# Reading a Mixed Surface: Designing a Small Helical Binder for an AhpD-Family Protein

The target is an alkylhydroperoxidase-like protein of the AhpD family, from Actinomycetota. The binder is an 80-residue helical minibinder. The bound structures and the rankings below are all computed; no experiment stands behind them.

Target sequence: MTAIAPSPSDYVAHTPRIADLPRVARENYHAMRRLAGSVELDPILRHLIDIRVSQLNGCVYCLDMHHNEARDDGETTQRLDTLAGWRESPFFTASERAALGLAEAMTRLTDGPVPDAVYDEAARQFDEHALTQVIFAITVINSWNRLMVTTQALPPTR

Starting binder sequence: NDYDKILEIIDALYGEADNMELAYILQKYYRRASKAIRKIKRNGGKNPEDIEELREILEEMVEEIAEFLKRKAEEEKKKQ

Folding the sequences together gives this model.
Amino acid sequence: MTAIAPSPSDYVAHTPRIADLPRVARENYHAMRRLAGSVELDPILRHLIDIRVSQLNGCVYCLDMHHNEARDDGETTQRLDTLAGWRESPFFTASERAALGLAEAMTRLTDGPVPDAVYDEAARQFDEHALTQVIFAITVINSWNRLMVTTQALPPTR
Amino acid sequence: NDYDKILEIIDALYGEADNMELAYILQKYYRRASKAIRKIKRNGGKNPEDIEELREILEEMVEEIAEFLKRKAEEEKKKQ
């Protein structure tokens, strides 16, 4: 079965808000870049966090970017395709599941505080330094998601 | 060294990016070039397959930037 998809010219167009954000808010934008770059975490785990949080927040800019980064670093299509169902999935390690659980709880703070069971499992899987890096990774991607969703930022068309 | 200068140039372009789509493109190619350069260095700096990989990455970057600029020019025409 070939070429059944509609033409890209039929897609609903979105207009970014504040498309020149790096210029208009130069100091803020580059401070965010530096904070994101300071996180010391295994790239594969970082991509899972970045993607899962971006799924929860509906951020297309971040989803496209971090899926590309994950594939560039050797991530499998099966793990990426099933990430949203990670609780049911046999394709993630204990430490990955712990980080994903923490990521969901920290993203949904309006639903309640981070449950002790979620935090304690992350604390079992990660030493103190690594756990703080997981927490910062989650914080950073949530911050980027808010910025990109609010400004309707789009990944480049290919 | 010369490879580090390539990364410095990409980062400088990124620092002057004035559009989130361009920033996306430059971030992507900074990561890819950085990874390819580390591989070149790990393998002794002379492996022709590794050097070709970097060249391909830089060619892809130029092509993607050119396509971005073409799209922006077309968008400006529609505003007229």

The site poses a mixed chemical problem. Target residues Leu21, Pro22, Tyr61, Met65 and Met148 offer greasy and aromatic surface. Around them lie positive charges (Arg23, Arg26, Arg33) and negative ones (Asp64, Glu69, Asp72, Asp73). A binder must bury nonpolar surface while giving each charge a suitable partner.

The starting binder meets the site with helices 1 and 2 and the loop between them. On helix 1, Asp11 and Glu16 pair with target Arg33 and Arg26. On helix 2, Met20 and Tyr24 cover the greasy patch, and Arg31, Arg32 and Lys35 face the acidic residues. Each trial below changes the current lead, which is replaced only when a variant ranks above it.

## Trial 1: Ala23Leu

Ala23 sits on helix 2 of the binder, making only light contact with target Tyr29 and Tyr61. The mutation puts a larger greasy side chain there.

Computed binding goes down sharply, and the current lead stays. The model finds no trustworthy bound arrangement, so there are no new contacts to read. A likely reason is size: the space beside the two tyrosines may suit alanine but not leucine.

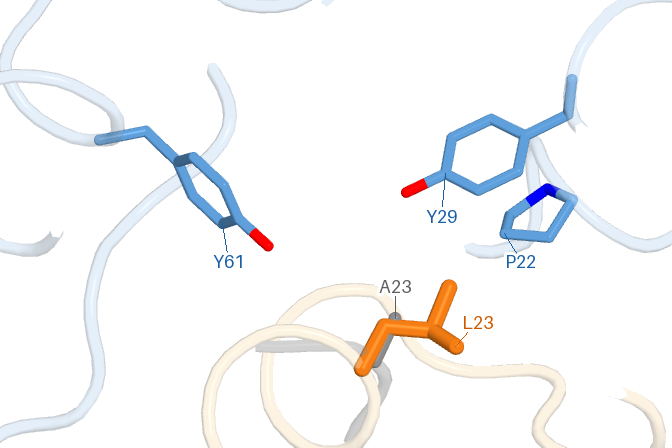
Ala23Leu, with the old side chain in gray, the new one in orange and target residues Pro22, Tyr29 and Tyr61 in blue. Dashes in these pictures mark polar contacts in a single prediction; only those that persist from model to model count as bonds in the text.

## Trial 2: Asn19Tyr

Asn19 lies in the loop between helices 1 and 2, grazing target Ala19, Asp20 and Pro22. Tyrosine is much bulkier, and aromatic.

Again computed binding falls steeply, and the mutation is dropped. No reliable interface is predicted. The added bulk probably does not fit where the loop runs close to the target.

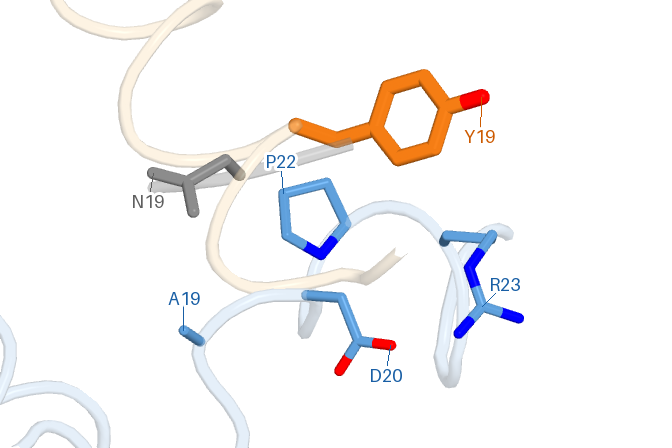
Asn19Tyr, laid onto the earlier design's pose, near target residues Ala19, Asp20, Pro22 and Arg23.

## Trial 3: Tyr14Phe, Glu21Lys and Tyr24His

Three mutations arrive together. Tyr14, on helix 1, packs on target Tyr29 and Arg33 and hydrogen-bonds to both; phenylalanine keeps the ring but loses the hydroxyl. On helix 2, Glu21 rests against Pro156, and lysine reverses its charge. Tyr24, also on helix 2, lies across Tyr61, Met65, Pro155 and Pro156 while hydrogen-bonding to Asp64, Asn68 and the backbone of Met65; histidine is smaller and more polar.

Computed binding drops a long way, so the current lead is unchanged. The predicted complex is too uncertain to interpret. Tyr24 has the most contacts to lose, but this trial cannot separate the three mutations.

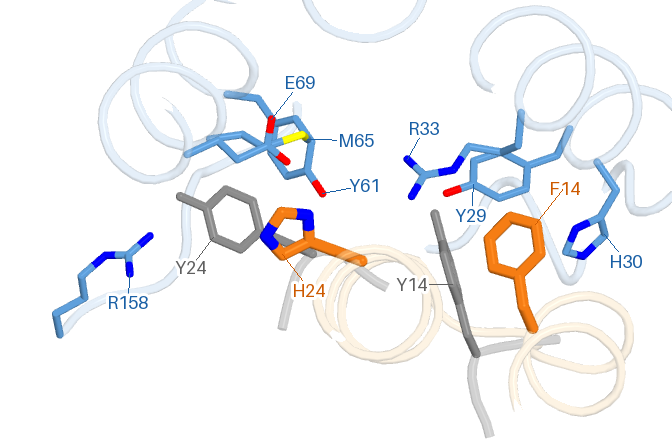
Tyr14Phe and Tyr24His, with target residues including Tyr29, Arg33, Tyr61 and Met65.

## Trial 4: Glu16Lys, Glu21Asp and Tyr24Ile

Glu16, on helix 1, forms a salt bridge with target Arg26, and lysine replaces its negative charge with a positive one. Glu21Asp shortens the side chain near Pro156. Tyr24Ile keeps a greasy side chain but removes both the ring and the hydroxyl.

The result is another large fall in computed binding, and none of the three is kept. No dependable pose emerges. Lysine may repel Arg26, and isoleucine cannot make tyrosine's hydrogen bonds; how much each matters is unresolved.

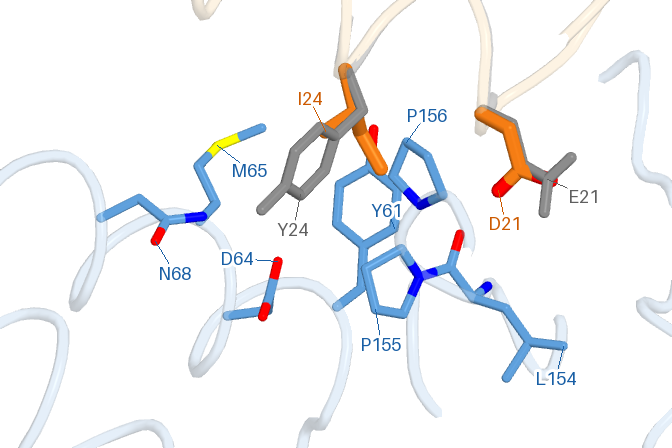
Tyr24Ile and Glu21Asp, laid onto the earlier design's pose, near target residues including Tyr61, Asp64, Asn68 and Pro156.

## Trial 5: Glu21Tyr, Ile25Phe and Lys35Asn

All three positions are on helix 2. Glu21 and Ile25 both pack on target Pro156, and here both become aromatic. Lys35 forms a salt bridge with Asp73 and hydrogen-bonds to the backbone of Asp72; asparagine is shorter and uncharged.

Computed binding goes down, though less severely than in the earlier trials, and the current lead remains. The new contacts cannot be read with confidence. Losing the positive charge beside Asp73 may contribute, but so may the added bulk near Pro156.

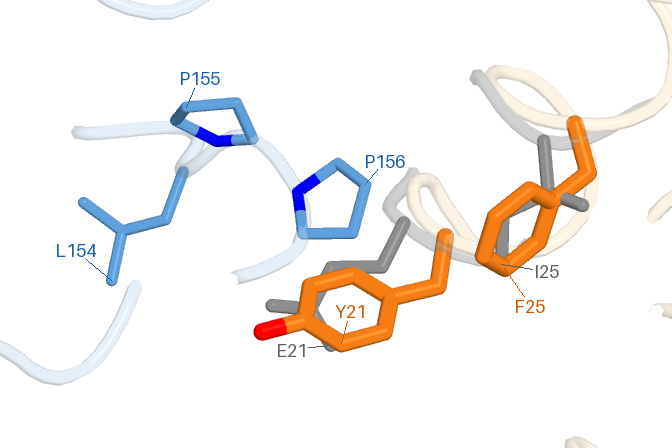
Glu21Tyr and Ile25Phe, beside target residues Leu154, Pro155 and Pro156.

## Trial 6: Asp11Thr, Tyr14Ala and Gln27Ser

On helix 1, Asp11 forms a salt bridge with target Arg33, which threonine cannot do. Tyr14Ala strips away the side chain that packs on Tyr29 and Arg33. On helix 2, Gln27 packs on Met65, and serine is shorter.

Computed binding goes down clearly, and the mutations are discarded. The model offers no firm interface. All three remove side-chain size or charge, which plausibly weakens the grip, but the loss cannot be divided among them.

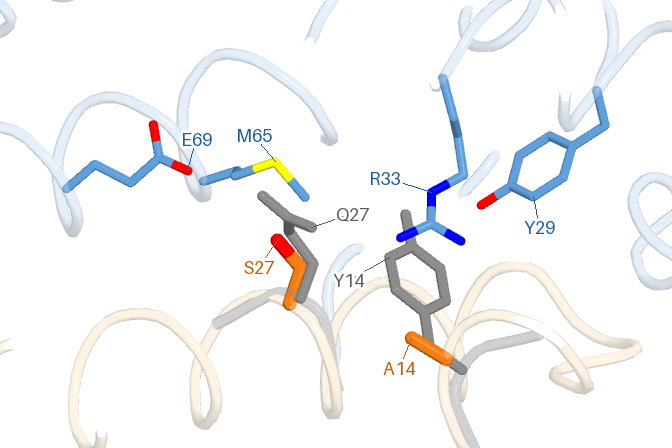
Tyr14Ala and Gln27Ser, with target residues Tyr29, Arg33, Met65 and Glu69.

## Trial 7: Tyr14Phe, Ile25Arg and Gln27Met

Tyr14Phe returns, now beside two helix 2 mutations. Ile25Arg replaces a greasy contact with Pro156 by a long, charged side chain, and Gln27Met makes the neighbor of Met65 nonpolar.

Computed binding stays about level, so the current lead is kept. Phe14 still packs on target Tyr29 and Arg33, without the hydroxyl's hydrogen bonds. Arg25 only grazes Pro156, while Met27 reaches both Met65 and Arg33. Gains and losses may offset one another; at least in this company, Phe14 is tolerated.

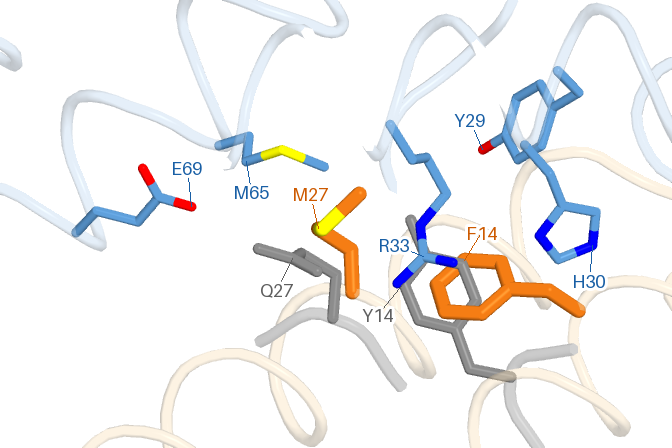
Tyr14Phe and Gln27Met, with target residues including Tyr29, Arg33 and Met65.

## Trial 8: Met20Trp

Met20, at the start of helix 2, packs on target Leu21, Pro22, Tyr29, Tyr61 and Met148, while its backbone hydrogen-bonds to Ala19 and Tyr61. Tryptophan is larger and aromatic, with a ring nitrogen that can hydrogen-bond.

Computed binding goes up, and Met20Trp joins the current lead. Trp20 keeps those contacts and adds packing on Trp144 and Ala153 and a hydrogen bond to Thr151. The likely reason is broader burial of nonpolar surface.

Helix 1 contacts shift too: the backbones of residues 14, 15 and 16 now hydrogen-bond to Tyr29, His30 and Arg26 respectively.

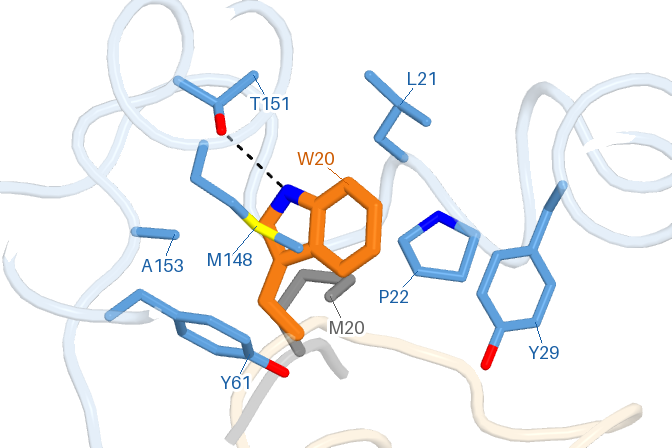
Met20Trp, among target residues including Leu21, Pro22, Tyr61, Met148 and Thr151.

## Trial 9: Tyr14Leu, Gly15Asp and Lys35Arg

In the current lead, Tyr14 packs on target Arg33. Leucine is greasy but not aromatic. Gly15, next along helix 1, contacts Arg26 and His30 only through its backbone, and aspartate adds a negative charge. On helix 2, Lys35Arg preserves the positive charge facing Asp72 and Asp73.

Computed binding rises again, and all three mutations are carried forward. Leu14 retains the packing on Arg33. Asp15 gains a salt bridge with Arg33 and packs on His30. Arg35 holds the backbone of Asp72 and packs on that residue, though its salt bridge with Asp73 is not seen in this model. The new charge pair at Asp15 is a plausible source of the gain, but the trial does not isolate it.

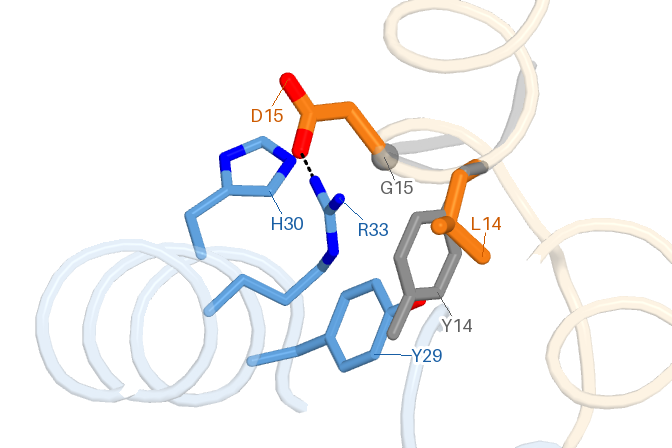
Gly15Asp and Tyr14Leu, with target residues Tyr29, His30 and Arg33.

## Trial 10: Asp11Glu

Asp11 still pairs with target Arg33. Glutamate carries the same charge on a longer side chain.

Computed binding goes down, so aspartate stays. The salt bridge survives, but Asp15 no longer packs on His30. The longer side chain may disturb its surroundings, though the contacts explain the drop only in part.

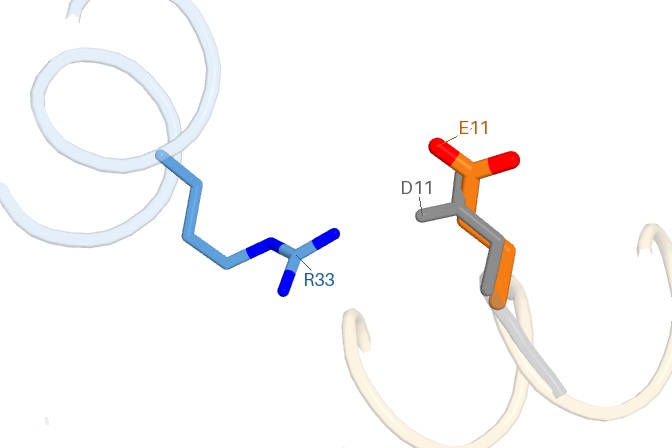
Asp11Glu, facing target residue Arg33.

## Trial 11: Glu16Gln, Trp20Gln and Gln27Met

Glu16 now touches target Arg26 through its backbone, and glutamine removes its charge. Trp20Gln replaces the large aromatic side chain in the greasy patch with a smaller polar one. Gln27Met repeats a mutation from trial 7.

Computed binding plunges, and the current lead is untouched. No settled pose is predicted. Trp20 is the chief suspect, because glutamine fits poorly with so much nonpolar surface, but the mutations were not tested separately here.

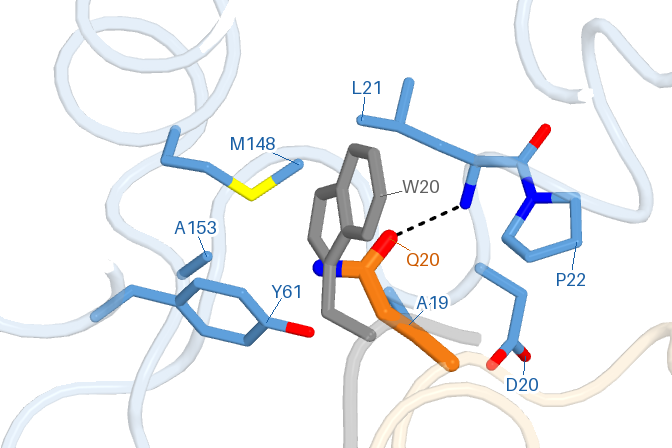
Trp20Gln, with target residues including Leu21, Pro22, Tyr61, Met148 and Ala153.

## Trial 12: Tyr24Gln

This trial changes Tyr24 alone. Its ring packs on target Tyr61, Met65, Pro155 and Pro156, and its side chain hydrogen-bonds to Asp64 and Asn68. Glutamine can hydrogen-bond but has no ring.

Computed binding falls dramatically, and Tyr24 is retained. The model loses its confident interface. Since polarity alone does not suffice, the aromatic ring itself probably matters.

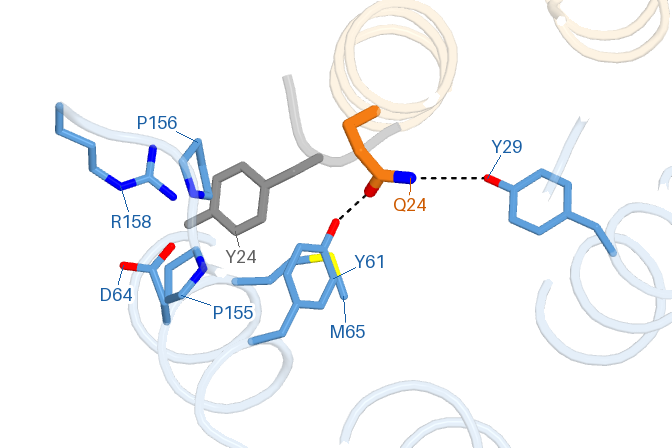
Tyr24Gln, with target residues including Tyr61, Asp64, Met65 and Pro156.

## Trial 13: Ala17Ile

Ala17 lies in the loop after helix 1, where its backbone hydrogen-bonds to target Arg26. Isoleucine is considerably bulkier.

The change costs a great deal of computed binding and is not kept. No clear replacement interface appears. Extra bulk may prevent the loop from coming as close to the target.

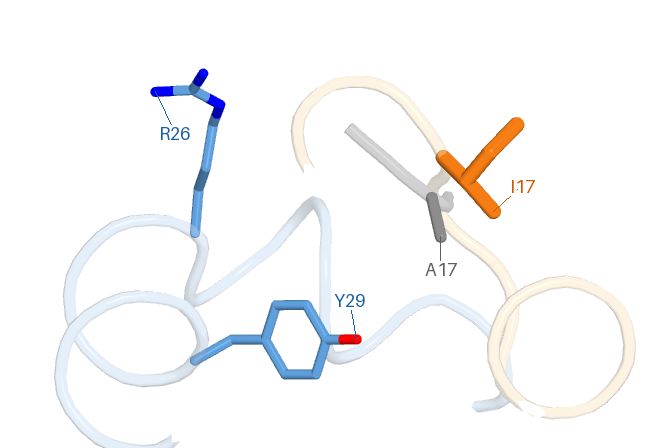
Ala17Ile, near target residues Arg26 and Tyr29.

## Trial 14: Glu16Asn

Here Glu16 changes alone, to a shorter, uncharged residue. Its listed contact is a backbone hydrogen bond to target Arg26.

Computed binding barely moves, and glutamate stays. Asn16 makes the same backbone contact, which probably explains why the side chain matters little in this pose.

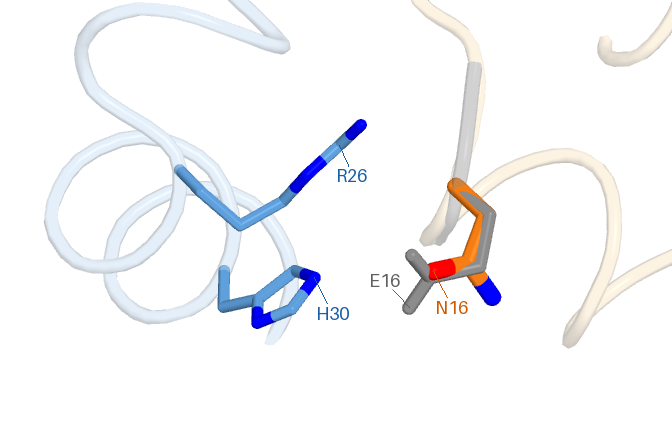
Glu16Asn, with target residues Arg26 and His30.

## Trial 15: Asn19Ser

The loop residue Asn19 still brushes target Ala19, Asp20 and Pro22. Serine is small and polar.

Computed binding is essentially unchanged, so the current lead keeps asparagine. Ser19 makes the same light contacts, in keeping with a position that accepts small polar residues.

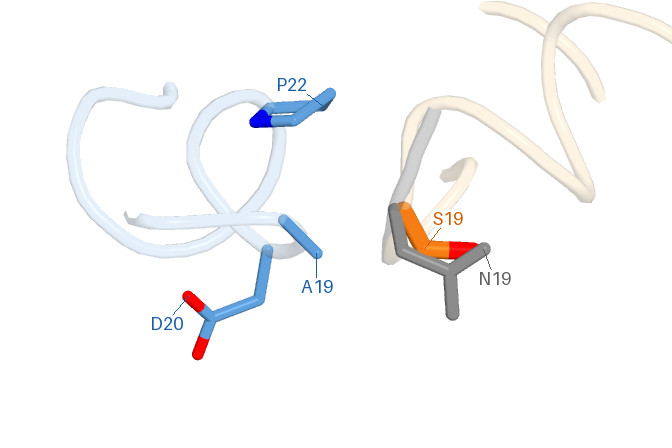
Asn19Ser, beside target residues Ala19, Asp20 and Pro22.

## Trial 16: Glu64Trp

Glu64 is on helix 3 and has no steady contact with the target. Tryptophan offers a large aromatic surface.

Computed binding remains about the same, and the mutation is not adopted. Trp64 does pack on target Pro156 and Arg158, but Trp20 loses its packing on Tyr61. The new contact may simply be offset by the lost one.

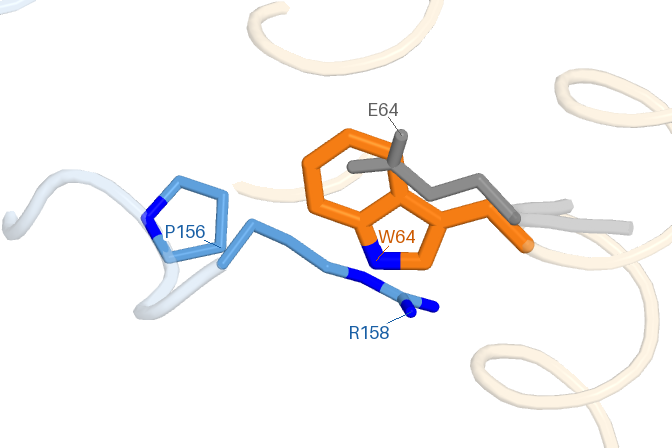
Glu64Trp, near target residues Pro156 and Arg158.

## Trial 17: Arg31His

Arg31, on helix 2, packs on target Glu69 and forms a salt bridge with Asp73. Histidine is smaller and less strongly basic.

Computed binding goes up, and Arg31His enters the current lead. His31 still packs on Glu69 and hydrogen-bonds to Asp73, while nearby Gln27 gains a hydrogen bond to Glu69. That extra bond may help, though the contacts do not fully account for the gain.

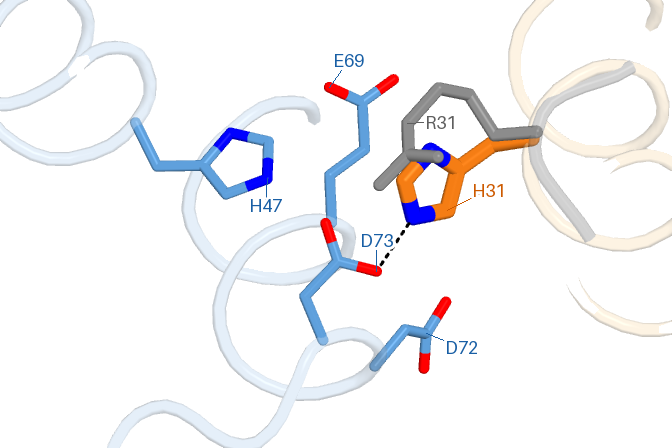
Arg31His, with target residues His47, Glu69, Asp72 and Asp73.

## The final design

The variant from trial 17 is the overall best, with computed binding far above the starting design. It carries Tyr14Leu, Gly15Asp, Met20Trp, Arg31His and Lys35Arg.

Final binder sequence: NDYDKILEIIDALLDEADNWELAYILQKYYHRASRAIRKIKRNGGKNPEDIEELREILEEMVEEIAEFLKRKAEEEKKKQ

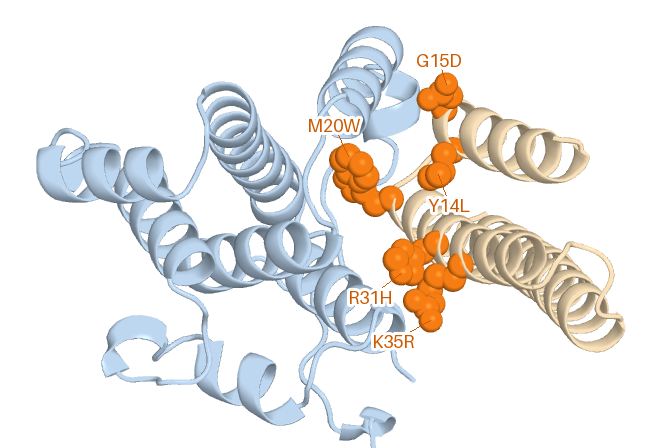
The whole final complex, with the target in pale blue, the binder in pale orange and the side chains that differ from the start as orange spheres.

## What this target wants from a binder

The predictions favor two aromatic anchors on helix 2. Position 20 wants a large aromatic side chain for the patch around target Leu21, Pro22, Tyr61 and Met148: tryptophan outranks methionine, and glutamine is suspect, though it was tried only in company. Position 24 wants tyrosine, which combines a ring with hydrogen bonding. Glutamine alone fails there in the model, and the variants containing histidine or isoleucine also fall.

On helix 1, the predictions favor negative charge facing target Arg33. At position 11, aspartate is preferred to glutamate. Aspartate at 15 looks useful, but it arrived with two other mutations. Position 14 seems to accept a sizeable nonpolar side chain, leucine or phenylalanine, while alanine appeared only in a losing combination.

Near the acidic residues, histidine is preferred to arginine at position 31. A positive charge at 35 seems sensible, with the choice between lysine and arginine unresolved.

Finally, avoid bulk where the binder runs close: the model disfavors leucine at 23, isoleucine at 17 and tyrosine at 19. Position 19 does accept serine, and position 16 accepts asparagine. A new contact, as at position 64, is no guarantee of a better prediction if it disturbs an anchor.